Substitutions in an antibody Fv modelled against a UrcA family protein

The surface covered by the antibody was partly helix and partly loop, with hydrophobic side chains lying among acidic ones. It belonged to a UrcA family protein from Nitrosomonadales, possibly represented here by a single domain. All structures were modelled, and every statement about binding is a prediction drawn from those models, not a measurement.

Target sequence: MKKLALIALTFSSISAMAVEITDLEKVIRYGQVVQAAKTNHNNSQACVAQTGMIEALRNTDMVDALEIAKKEQATLCKVFNNKS

Starting heavy (HC) and light (LC) variable domains: VH: QVQLQESGPGLVKPSETLSLTCTVSGGSVTINRWSWIRQPPGKGLEWIGYIASNLRTNYNPSLKSRVTISVDTAKNQFSLNLNSVTAADTAVYYCARLLLSLRGWKPVITPFDVWGQGTPVTVSS VL: DIVMTQSPLSLPVTPGEPASMSCRSSQSLLSPLGNIYLDWYLQKPGQSPQLLIYLVSNRFSGVSDRFSGSGSGTNFTLKISRVEAEDVGVYYCMQNLKAPLTFGPGTKVDIK

Folding the sequences together gives this model.
């Protein structure tokens, strides 16, 4: 029930704003966390950080990077969805 | 190697709409940011705005009420419409690519790396 | 808006000698990640602007190593180690940290 309201509000906010350097650099920060989590074999942390990176990418015009990140998320997060 | 070429009328009457087109060759208009910049005679450069690959636009607030930038992907072009022109809009108009690069987890690189040759526009009766 | 200023506005030079010019921004161009979004462009007589330097000090491809950029936060310098005749033109600094993207007024470099 809660998921549908969050999705609608998120898209409205994204469409109203110009892309700033801080939006692009936020993607870089999440990518560093994903890399560190993968290096430490922490798939749970990698999945969470990848999800944050995708949300950051939605606030940018880096359309190719967003598509790549979504494909990687499906793989990184697959194991944990089966346990909920 | 990306090349940019401006086209459009060199003379526009006051109160009418200035319409310019930039043709992109050697690359795709669907990648990076595509910008218009102008230079009045004997003066400096003024950024007008850009259109991004996801069709988001960003306009100079000083011109925002009169400016529209759009993309034609079939022709690999982007365009400028500037409404209600006055003599103050007389300038050389440049199209330029604002490079948008994210290489690994390195700094974002966003300079104007490719410019058209410029097209002079005079606003006169 | 971030206001960019440049000095001097006119810079007469002698070929073979060094040249230096300044750019100042009305607020810091430093991002949270520690990058400084300041670029330099040259507009030769009768030509379009061309990129020289990005992110304060990085020379663009094909730009002579006679050009060097430096600076911090709000104060920036472009240097030419030995001026050549083809260096004549107007040098613009530009900030790309915040929209609207803004240029300085330019430094016109001419041979004495």
């Amino acid at each position: 029930m809660k998921k549908l309201a969050l999705i609608a509000l998120t898209f409205s906010s994204i469409s109203a704003m110009a892309v700033e350097i801080t939006d692009l650099e936020k993607v870089i920060r999440y990518g560093q966390v994903v890399q560190a989590a993968k290096t430490n074999h922490n798939n749970s942390q990698a999945c969470v950080a990848q999800t944050g990176m995708i949300e950051a990418l939605r606030n940018t015009d880096m359309v190719d990077a967003l598509e790549i990140a979504k494909k990687e998320q499906a793989t990184l997060c697959k194991v944990f969805n089966n346990k909920s | 190697q990306v090349q940019l070429q401006e086209s459009g009328p060199g003379l526009v009457k006051p109160s009418e709409t200035l319409s310019l087109t930039c043709t992109v060759s050697g690359g795709s208009v669907t990648i990076n940011r595509w910008s218009w910049i102008r230079q009045p005679p004997g003066k400096g450069l003024e950024w007008i705005g850009y259109i991004a690959s996801n069709l988001r636009t960003n306009y100079n607030p000083s011109l925002k009420s009169r400016v529209t930038i759009s993309v034609d992907t079939a022709k690999n072009q982007f365009s400028l419409n500037l409404n209600s022109v006055t003599a103050a809009d007389t300038a050389v108009y440049y199209c330029a690519r604002l490079l948008l690069s994210l290489r690994g987890w390195k700094p974002v690189i966003t300079p104007f790396d490719v410019w058209g040759q410029g097209t002079p526009v005079t606003v006169s009766s | 808006d971030i206001v960019m200023t440049q000095s001097p506005l006119s810079l007469p030079v002698t070929p073979g000698e060094p040249a230096s010019m300044s750019c100042r921004s009305s607020q810091s161009l430093l991002s949270p990640l520690g990058n400084i979004y300041l670029d330099w462009y040259l507009q030769k007589p009768g030509q379009s602007p061309q990129l020289l330097i990005y992110l304060v000090s990085n020379r663009f491809s094909g730009v002579s190593d006679r050009f060097s950029g430096s600076g911090s936060g709000t104060n920036f310098t472009l240097k030419i180690s030995r001026v050549e005749a083809e260096d004549v033109g107007v040098y613009y600094c530009m900030q790309n940290l915040k929209a609207p993207l803004t240029f300085g007024p330019g430094t016109k470099v001419d041979i004495k």

Numbering runs sequentially along each chain, and residues without an HC or LC prefix belong to the target. In the starting model, HC CDR2 lay beside Asn59, Thr60 and Asp61, and HC Arg33 formed a salt bridge with Asp61. HC CDR3 covered Leu24, Ile28 and Met62, while LC CDR1 surrounded Glu25. This design was the initial running best, and each variant was built on and compared with the running best of the time.

The first variant had tyrosine in place of HC Asn54, leucine in place of HC Val108, methionine in place of LC Leu33 and histidine in place of LC Tyr37. Computed binding went down sharply. HC Asn54 had hydrogen-bonded to the Thr60 backbone, HC Val108 had rested on Leu24, and both LC residues had hydrogen-bonded to Glu25. No reliable pose emerged, and the loss could not be assigned to one substitution.

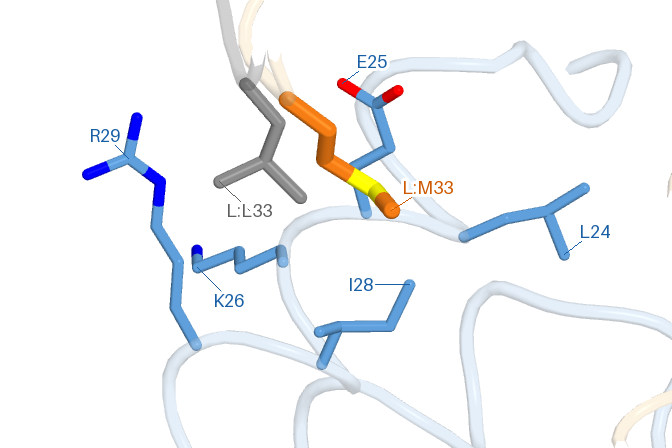
Methionine (new side chain, orange) in place of LC Leu33 (old, gray) near Glu25, Ile28 and Arg29 (target, blue), with the variant laid onto the earlier pose. These views use one predicted model apiece and draw its polar contacts as dashes; the text goes by what most predictions agree on, which may be fewer bonds.

With glutamine in place of LC Asn96, the Fv was predicted to bind worse. This CDR3 asparagine had only grazed Ile21, yet lengthening it by one methylene left the pose uncertain. So slight a contact did not explain the result.

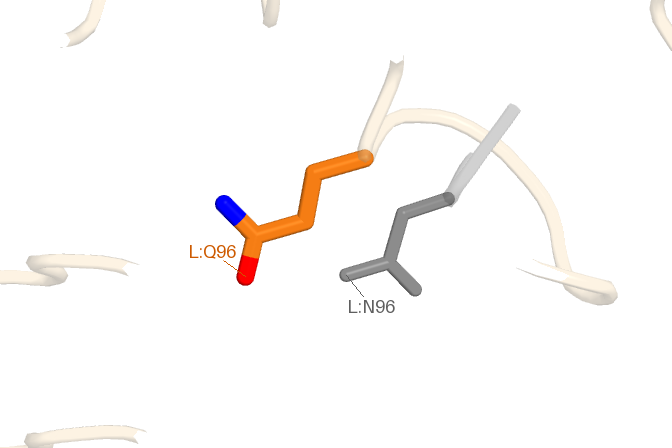
Glutamine in place of LC Asn96, with no target residue near enough to be drawn.

Tyrosine in place of HC Asn54, now alone, sent computed binding far down. The small CDR2 amide had fitted against Thr60 and Asp61, and the variant could not be placed with confidence. An aromatic ring may have been too bulky beside this target loop, and this substitution could by itself have accounted for the first variant's decline.

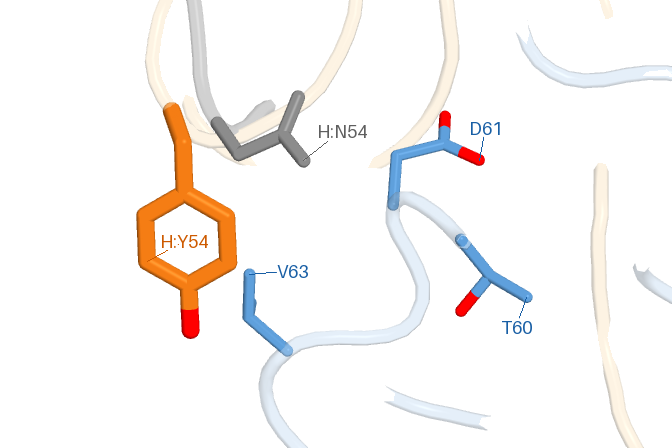
Tyrosine in place of HC Asn54 near Thr60, Asp61 and Val63, with the variant laid onto the earlier pose.

The next variant combined threonine in place of HC Ile31, leucine in place of LC Val56, glutamine in place of LC Asn96 and glutamine in place of LC Lys98. It was predicted to bind far better and became the running best. Neither HC position 31 nor LC position 56 touched the target steadily, before or after. Both glutamines brushed Met17, and the light touch of LC Lys98 on Glu20 disappeared. The pose shifted: HC Leu100 reached Asp61, and HC Trp105 exchanged Met53 for Gln32 and Gln35, while HC Asn54 lost its bond to Thr60. The gain perhaps came from this reseating, but no single substitution could be credited. All four were carried forward, including one that had been unfavorable alone.

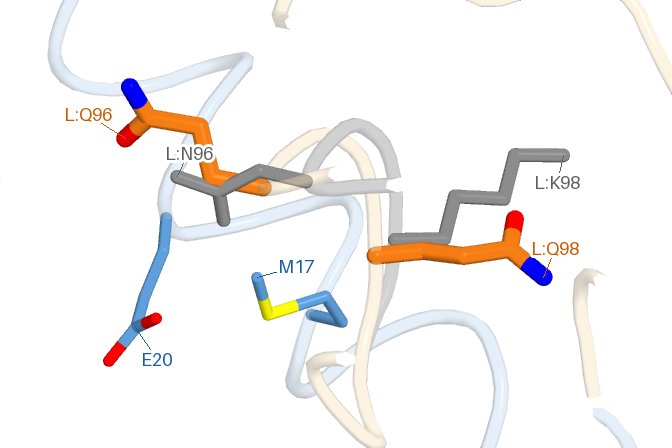
Glutamines in place of LC Asn96 and LC Lys98, shown with Met17 and Glu20.

Computed binding went up with phenylalanine in place of LC Gln98. Where the glutamine had scarcely reached Met17, the ring lay against both Ala16 and Met17, and LC Pro32 also met Met17. Elsewhere, HC Arg33 and HC Tyr50 closed on Glu20. The nonpolar target loop probably suited a broad hydrophobic face better than an amide. This variant became the running best.

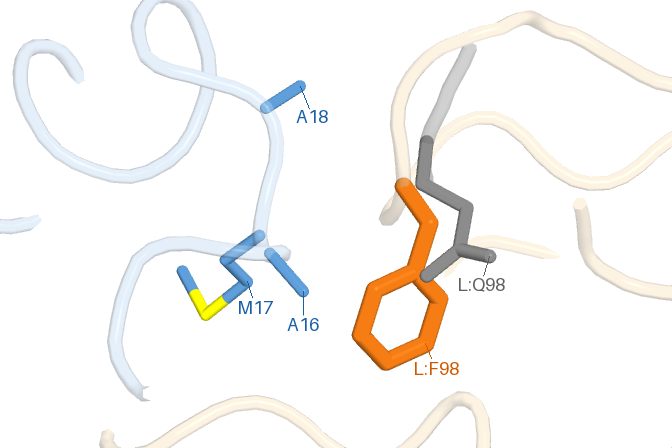
Phenylalanine in place of LC Gln98 beside Ala16, Met17 and Ala18.

Isoleucine in place of HC Leu100, glycine in place of LC Pro32, asparagine in place of LC Leu33 and leucine in place of LC Phe98 together gave a variant predicted to bind much worse. The original residues had covered Asp61, Met17, Glu25, Ile28 and Ala16, and no dependable pose remained. Less hydrophobic cover and a looser LC CDR1 were plausible causes, though they could not be separated.

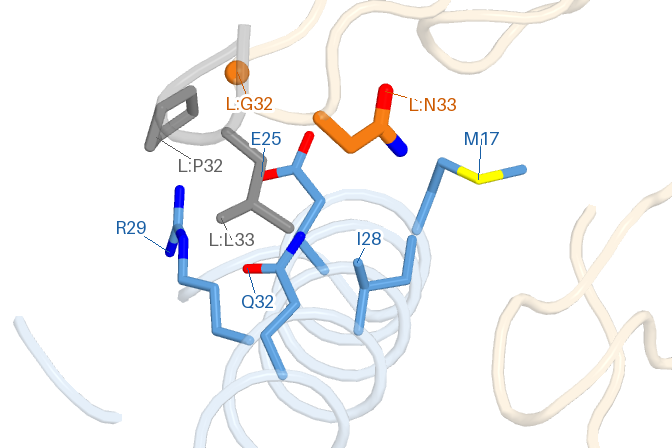
Glycine in place of LC Pro32 and asparagine in place of LC Leu33, shown with Met17, Glu25, Ile28 and Arg29.

Phenylalanine in place of LC Ser31 brought computed binding down steeply. The CDR1 serine had hydrogen-bonded to Glu25, and without it the model found no convincing placement. The ring offered no hydroxyl and probably crowded a carboxylate that needed polar partners.

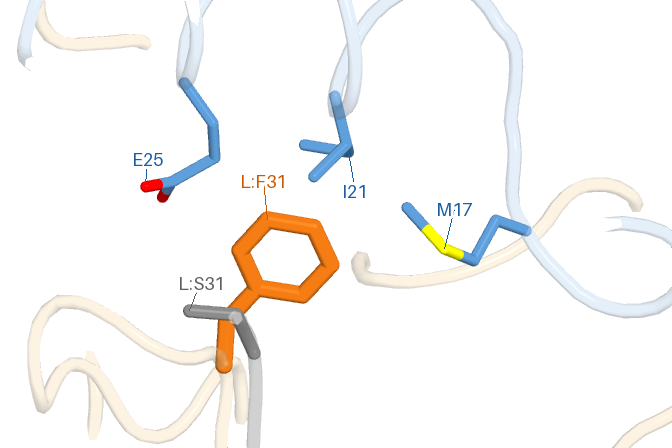
Phenylalanine in place of LC Ser31 near Met17, Ile21 and Glu25.

Another variant carried isoleucine in place of HC Leu102, tyrosine in place of HC Pro107, phenylalanine in place of LC Leu33 and isoleucine in place of LC Tyr37. It was predicted to bind far worse. HC Leu102 had touched Ala65, and HC Pro107 had nestled among Leu24, Val27, Ile28 and Met62. Larger rings at HC position 107 and LC position 33 may have crowded the helix, while isoleucine could not reproduce the bond from LC Tyr37 to Glu25. With the pose unresolved, these explanations remained conjecture.

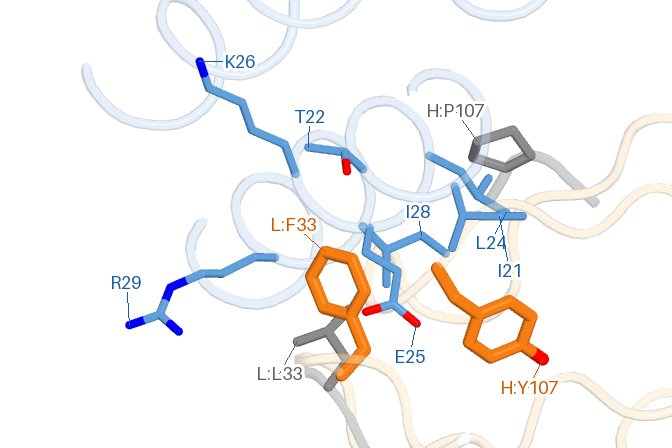
Phenylalanine in place of LC Leu33 and tyrosine in place of HC Pro107 near Leu24, Glu25 and Ile28, with the variant laid onto the earlier pose.

Tryptophan in place of HC Tyr50 left computed binding essentially unchanged, and the running best stood. The CDR2 tyrosine had both lain against Glu20 and hydrogen-bonded to it, whereas tryptophan kept only the packing. Aromatic cover seemed sufficient here, or the larger ring made up for the missing bond.

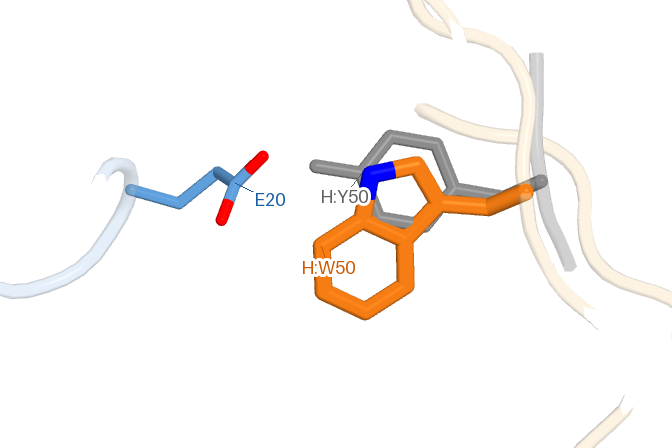
Tryptophan in place of HC Tyr50 beside Glu20.

A variant with tyrosine in place of LC Leu97 was predicted to bind worse. This CDR3 leucine had touched Met17 and Ile21 and shared a backbone hydrogen bond with Ala18. Tyrosine retained only Ile21, and HC Tyr50 and HC Asn58 lost contacts with Glu20. The longer, rigid side chain may have nudged the target loop away.

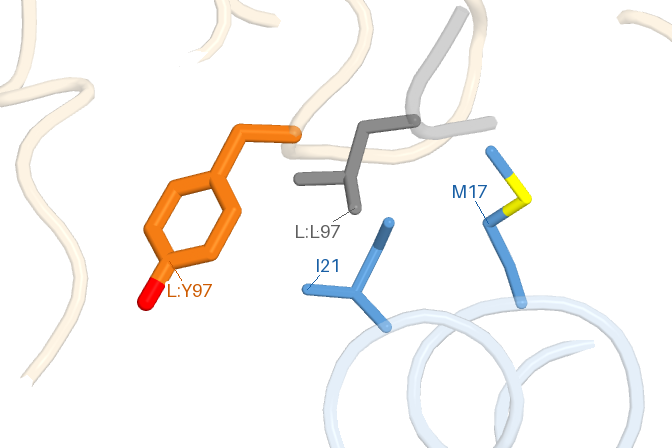
Tyrosine in place of LC Leu97 near Met17 and Ile21.

For arginine in place of LC Leu33, computed binding went down a long way. Leucine had covered Glu25 and Ile28 and bonded to Glu25 through its backbone. Arginine still touched Glu25 but lost both that bond and Ile28, and it brought its positive charge close to Arg29. Repulsion and lost hydrophobic contact probably outweighed any attraction to the glutamate.

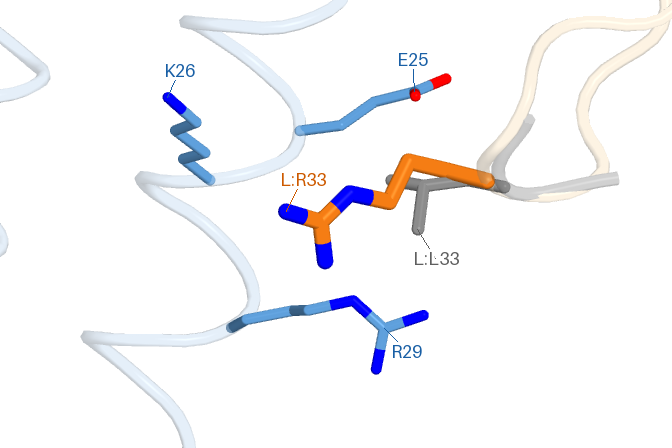
Arginine in place of LC Leu33 near Glu25, Lys26 and Arg29, with the old binder laid onto the new pose.

With valine in place of HC Leu102, the Fv was predicted to bind better. The CDR3 leucine had met only Ala65, but the shorter valine reached Asp64, Ala65 and Ile68, and LC Leu33 gained contact with Arg29. A compact side chain apparently let the loop settle closer to this helix. Valine was kept in the new running best.

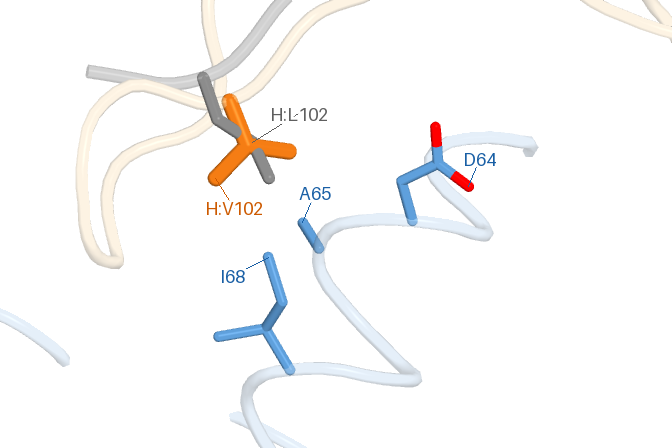
Valine in place of HC Leu102 against Asp64, Ala65 and Ile68.

Computed binding went down heavily with arginine in place of HC Tyr50. A positive charge might have complemented Glu20, the tyrosine's partner, but no credible pose was obtained. Since tryptophan had been tolerated, the site seemed to need an aromatic ring, and a further charge near HC Arg33 may also have been costly.

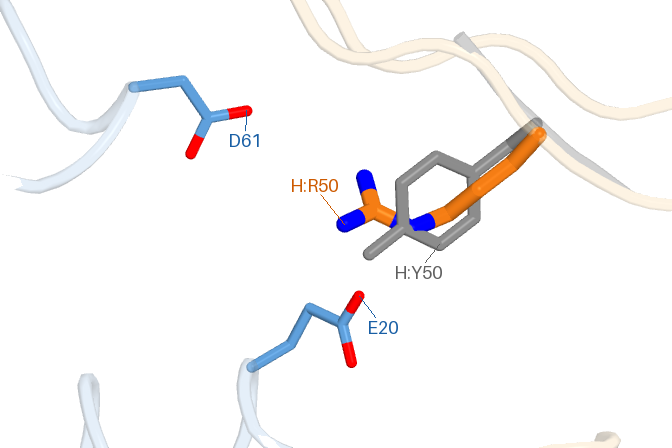
Arginine in place of HC Tyr50 near Glu20 and Asp61, with the variant laid onto the earlier pose.

Tyrosine in place of HC Leu100 yielded a variant predicted to bind far worse. The CDR3 leucine had rested on Asp61, whereas tyrosine lay against Glu20. Although HC Ser53 gained hydrogen bonds to Asp61, HC Val102 lost Asp64 and Ile68, and HC Trp105 lost Ile28. The larger ring seemed to lever the loop off the helices.

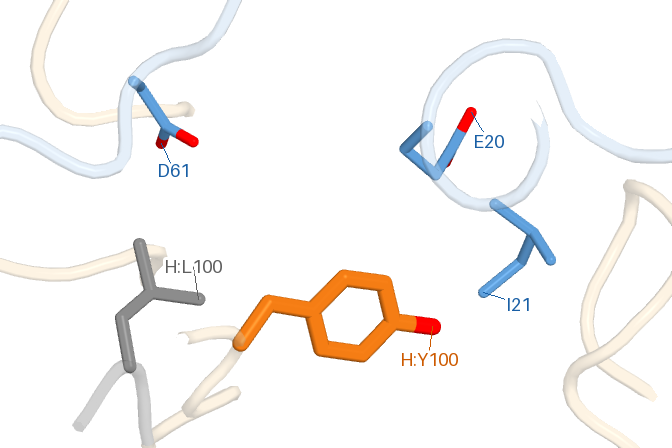
Tyrosine in place of HC Leu100 near Glu20, Ile21 and Asp61.

When histidine in place of HC Asn58, glutamine in place of HC Trp105, isoleucine in place of LC Gln96 and valine in place of LC Phe98 were combined, computed binding went down greatly. Histidine preserved the hydrogen bond to Glu20, and LC position 96 still only skimmed Ile21. However, HC Trp105 had spanned Ile28, Gly31, Gln32, Gln35 and Met53, of which glutamine kept just Gln32. Valine hardly reached the stretch from Ser15 to Met17 that LC Phe98 had covered, and the pose shifted. Removal of both rings was a likely cause, though neither was tested separately here.

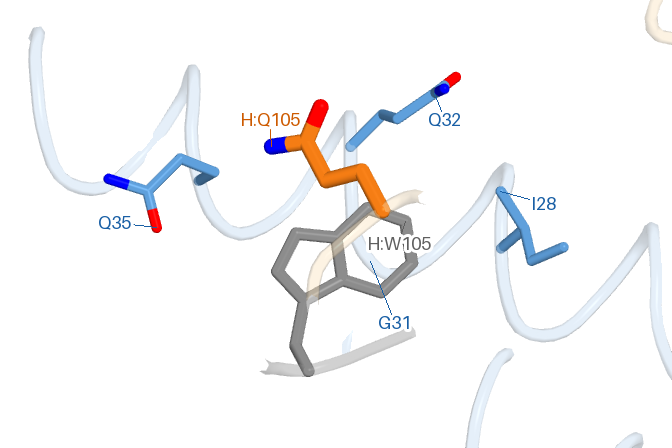
Glutamine in place of HC Trp105 near Ile28, Gly31, Gln32 and Gln35, with the old binder laid onto the new pose.

With threonine in place of HC Lys106, the Fv was predicted to bind much worse. Both side chains touched Ile28, so the local contact did not explain the drop. Farther away, HC Asn58 lost Glu20, HC Leu100 lost Asp61 and HC Val102 lost Asp64, despite a new salt bridge from HC Arg33 to Glu20. The β-branched residue may have reshaped CDR3.

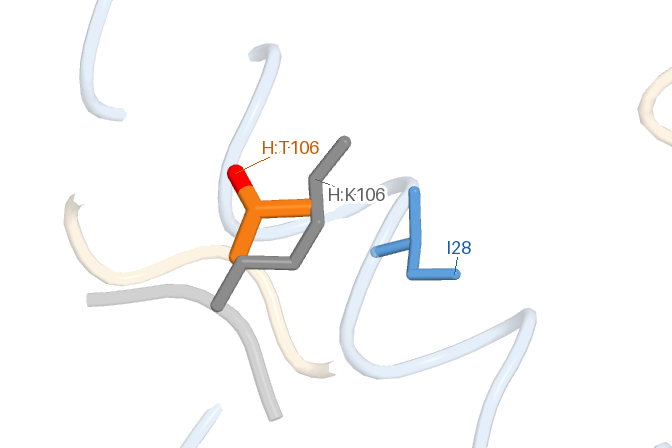
Threonine in place of HC Lys106 beside Ile28.

The best design overall was therefore the variant that introduced HC Val102, which also carried HC Thr31, LC Leu56, LC Gln96 and LC Phe98. Its interface was modelled with confidence, and it was predicted to bind far better than the starting Fv.

Final sequences: VH: QVQLQESGPGLVKPSETLSLTCTVSGGSVTTNRWSWIRQPPGKGLEWIGYIASNLRTNYNPSLKSRVTISVDTAKNQFSLNLNSVTAADTAVYYCARLLLSVRGWKPVITPFDVWGQGTPVTVSS VL: DIVMTQSPLSLPVTPGEPASMSCRSSQSLLSPLGNIYLDWYLQKPGQSPQLLIYLLSNRFSGVSDRFSGSGSGTNFTLKISRVEAEDVGVYYCMQQLFAPLTFGPGTKVDIK

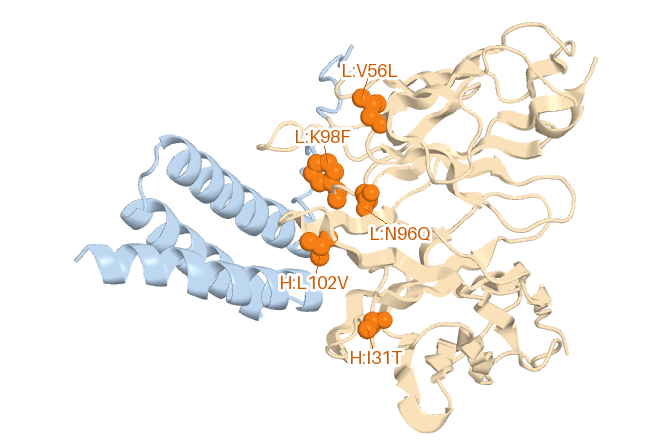
The final complex, with the target in pale blue, the Fv in pale orange and side chains differing from the start as orange spheres.

Taken together, the predictions favored close nonpolar packing around a few polar anchors. The loop from Ser15 to Met17 was best covered by an aromatic ring at LC position 98, with leucine at LC position 97 reaching Ile21. The helix containing Asp64, Ala65 and Ile68 preferred compact valine at HC position 102. HC Trp105 and HC Pro107 covered the surface around Ile28, although neither was varied alone. Among the acidic residues, Glu25 took neutral hydrogen bonds from LC Ser31, LC Asn35 and LC Tyr37, Glu20 accepted either tyrosine or tryptophan at HC position 50, and Asp61 paired with HC Arg33 beside HC Leu100.

The predictions disfavored bulky rings at LC positions 31 and 97 and HC positions 54 and 100, as well as threonine in place of HC Lys106. They also argued against adding positive charge merely because a glutamate lay nearby, since arginine fared poorly both at HC position 50 and at LC position 33, where a hydrophobic side chain better suited the approach to Ile28 and Arg29.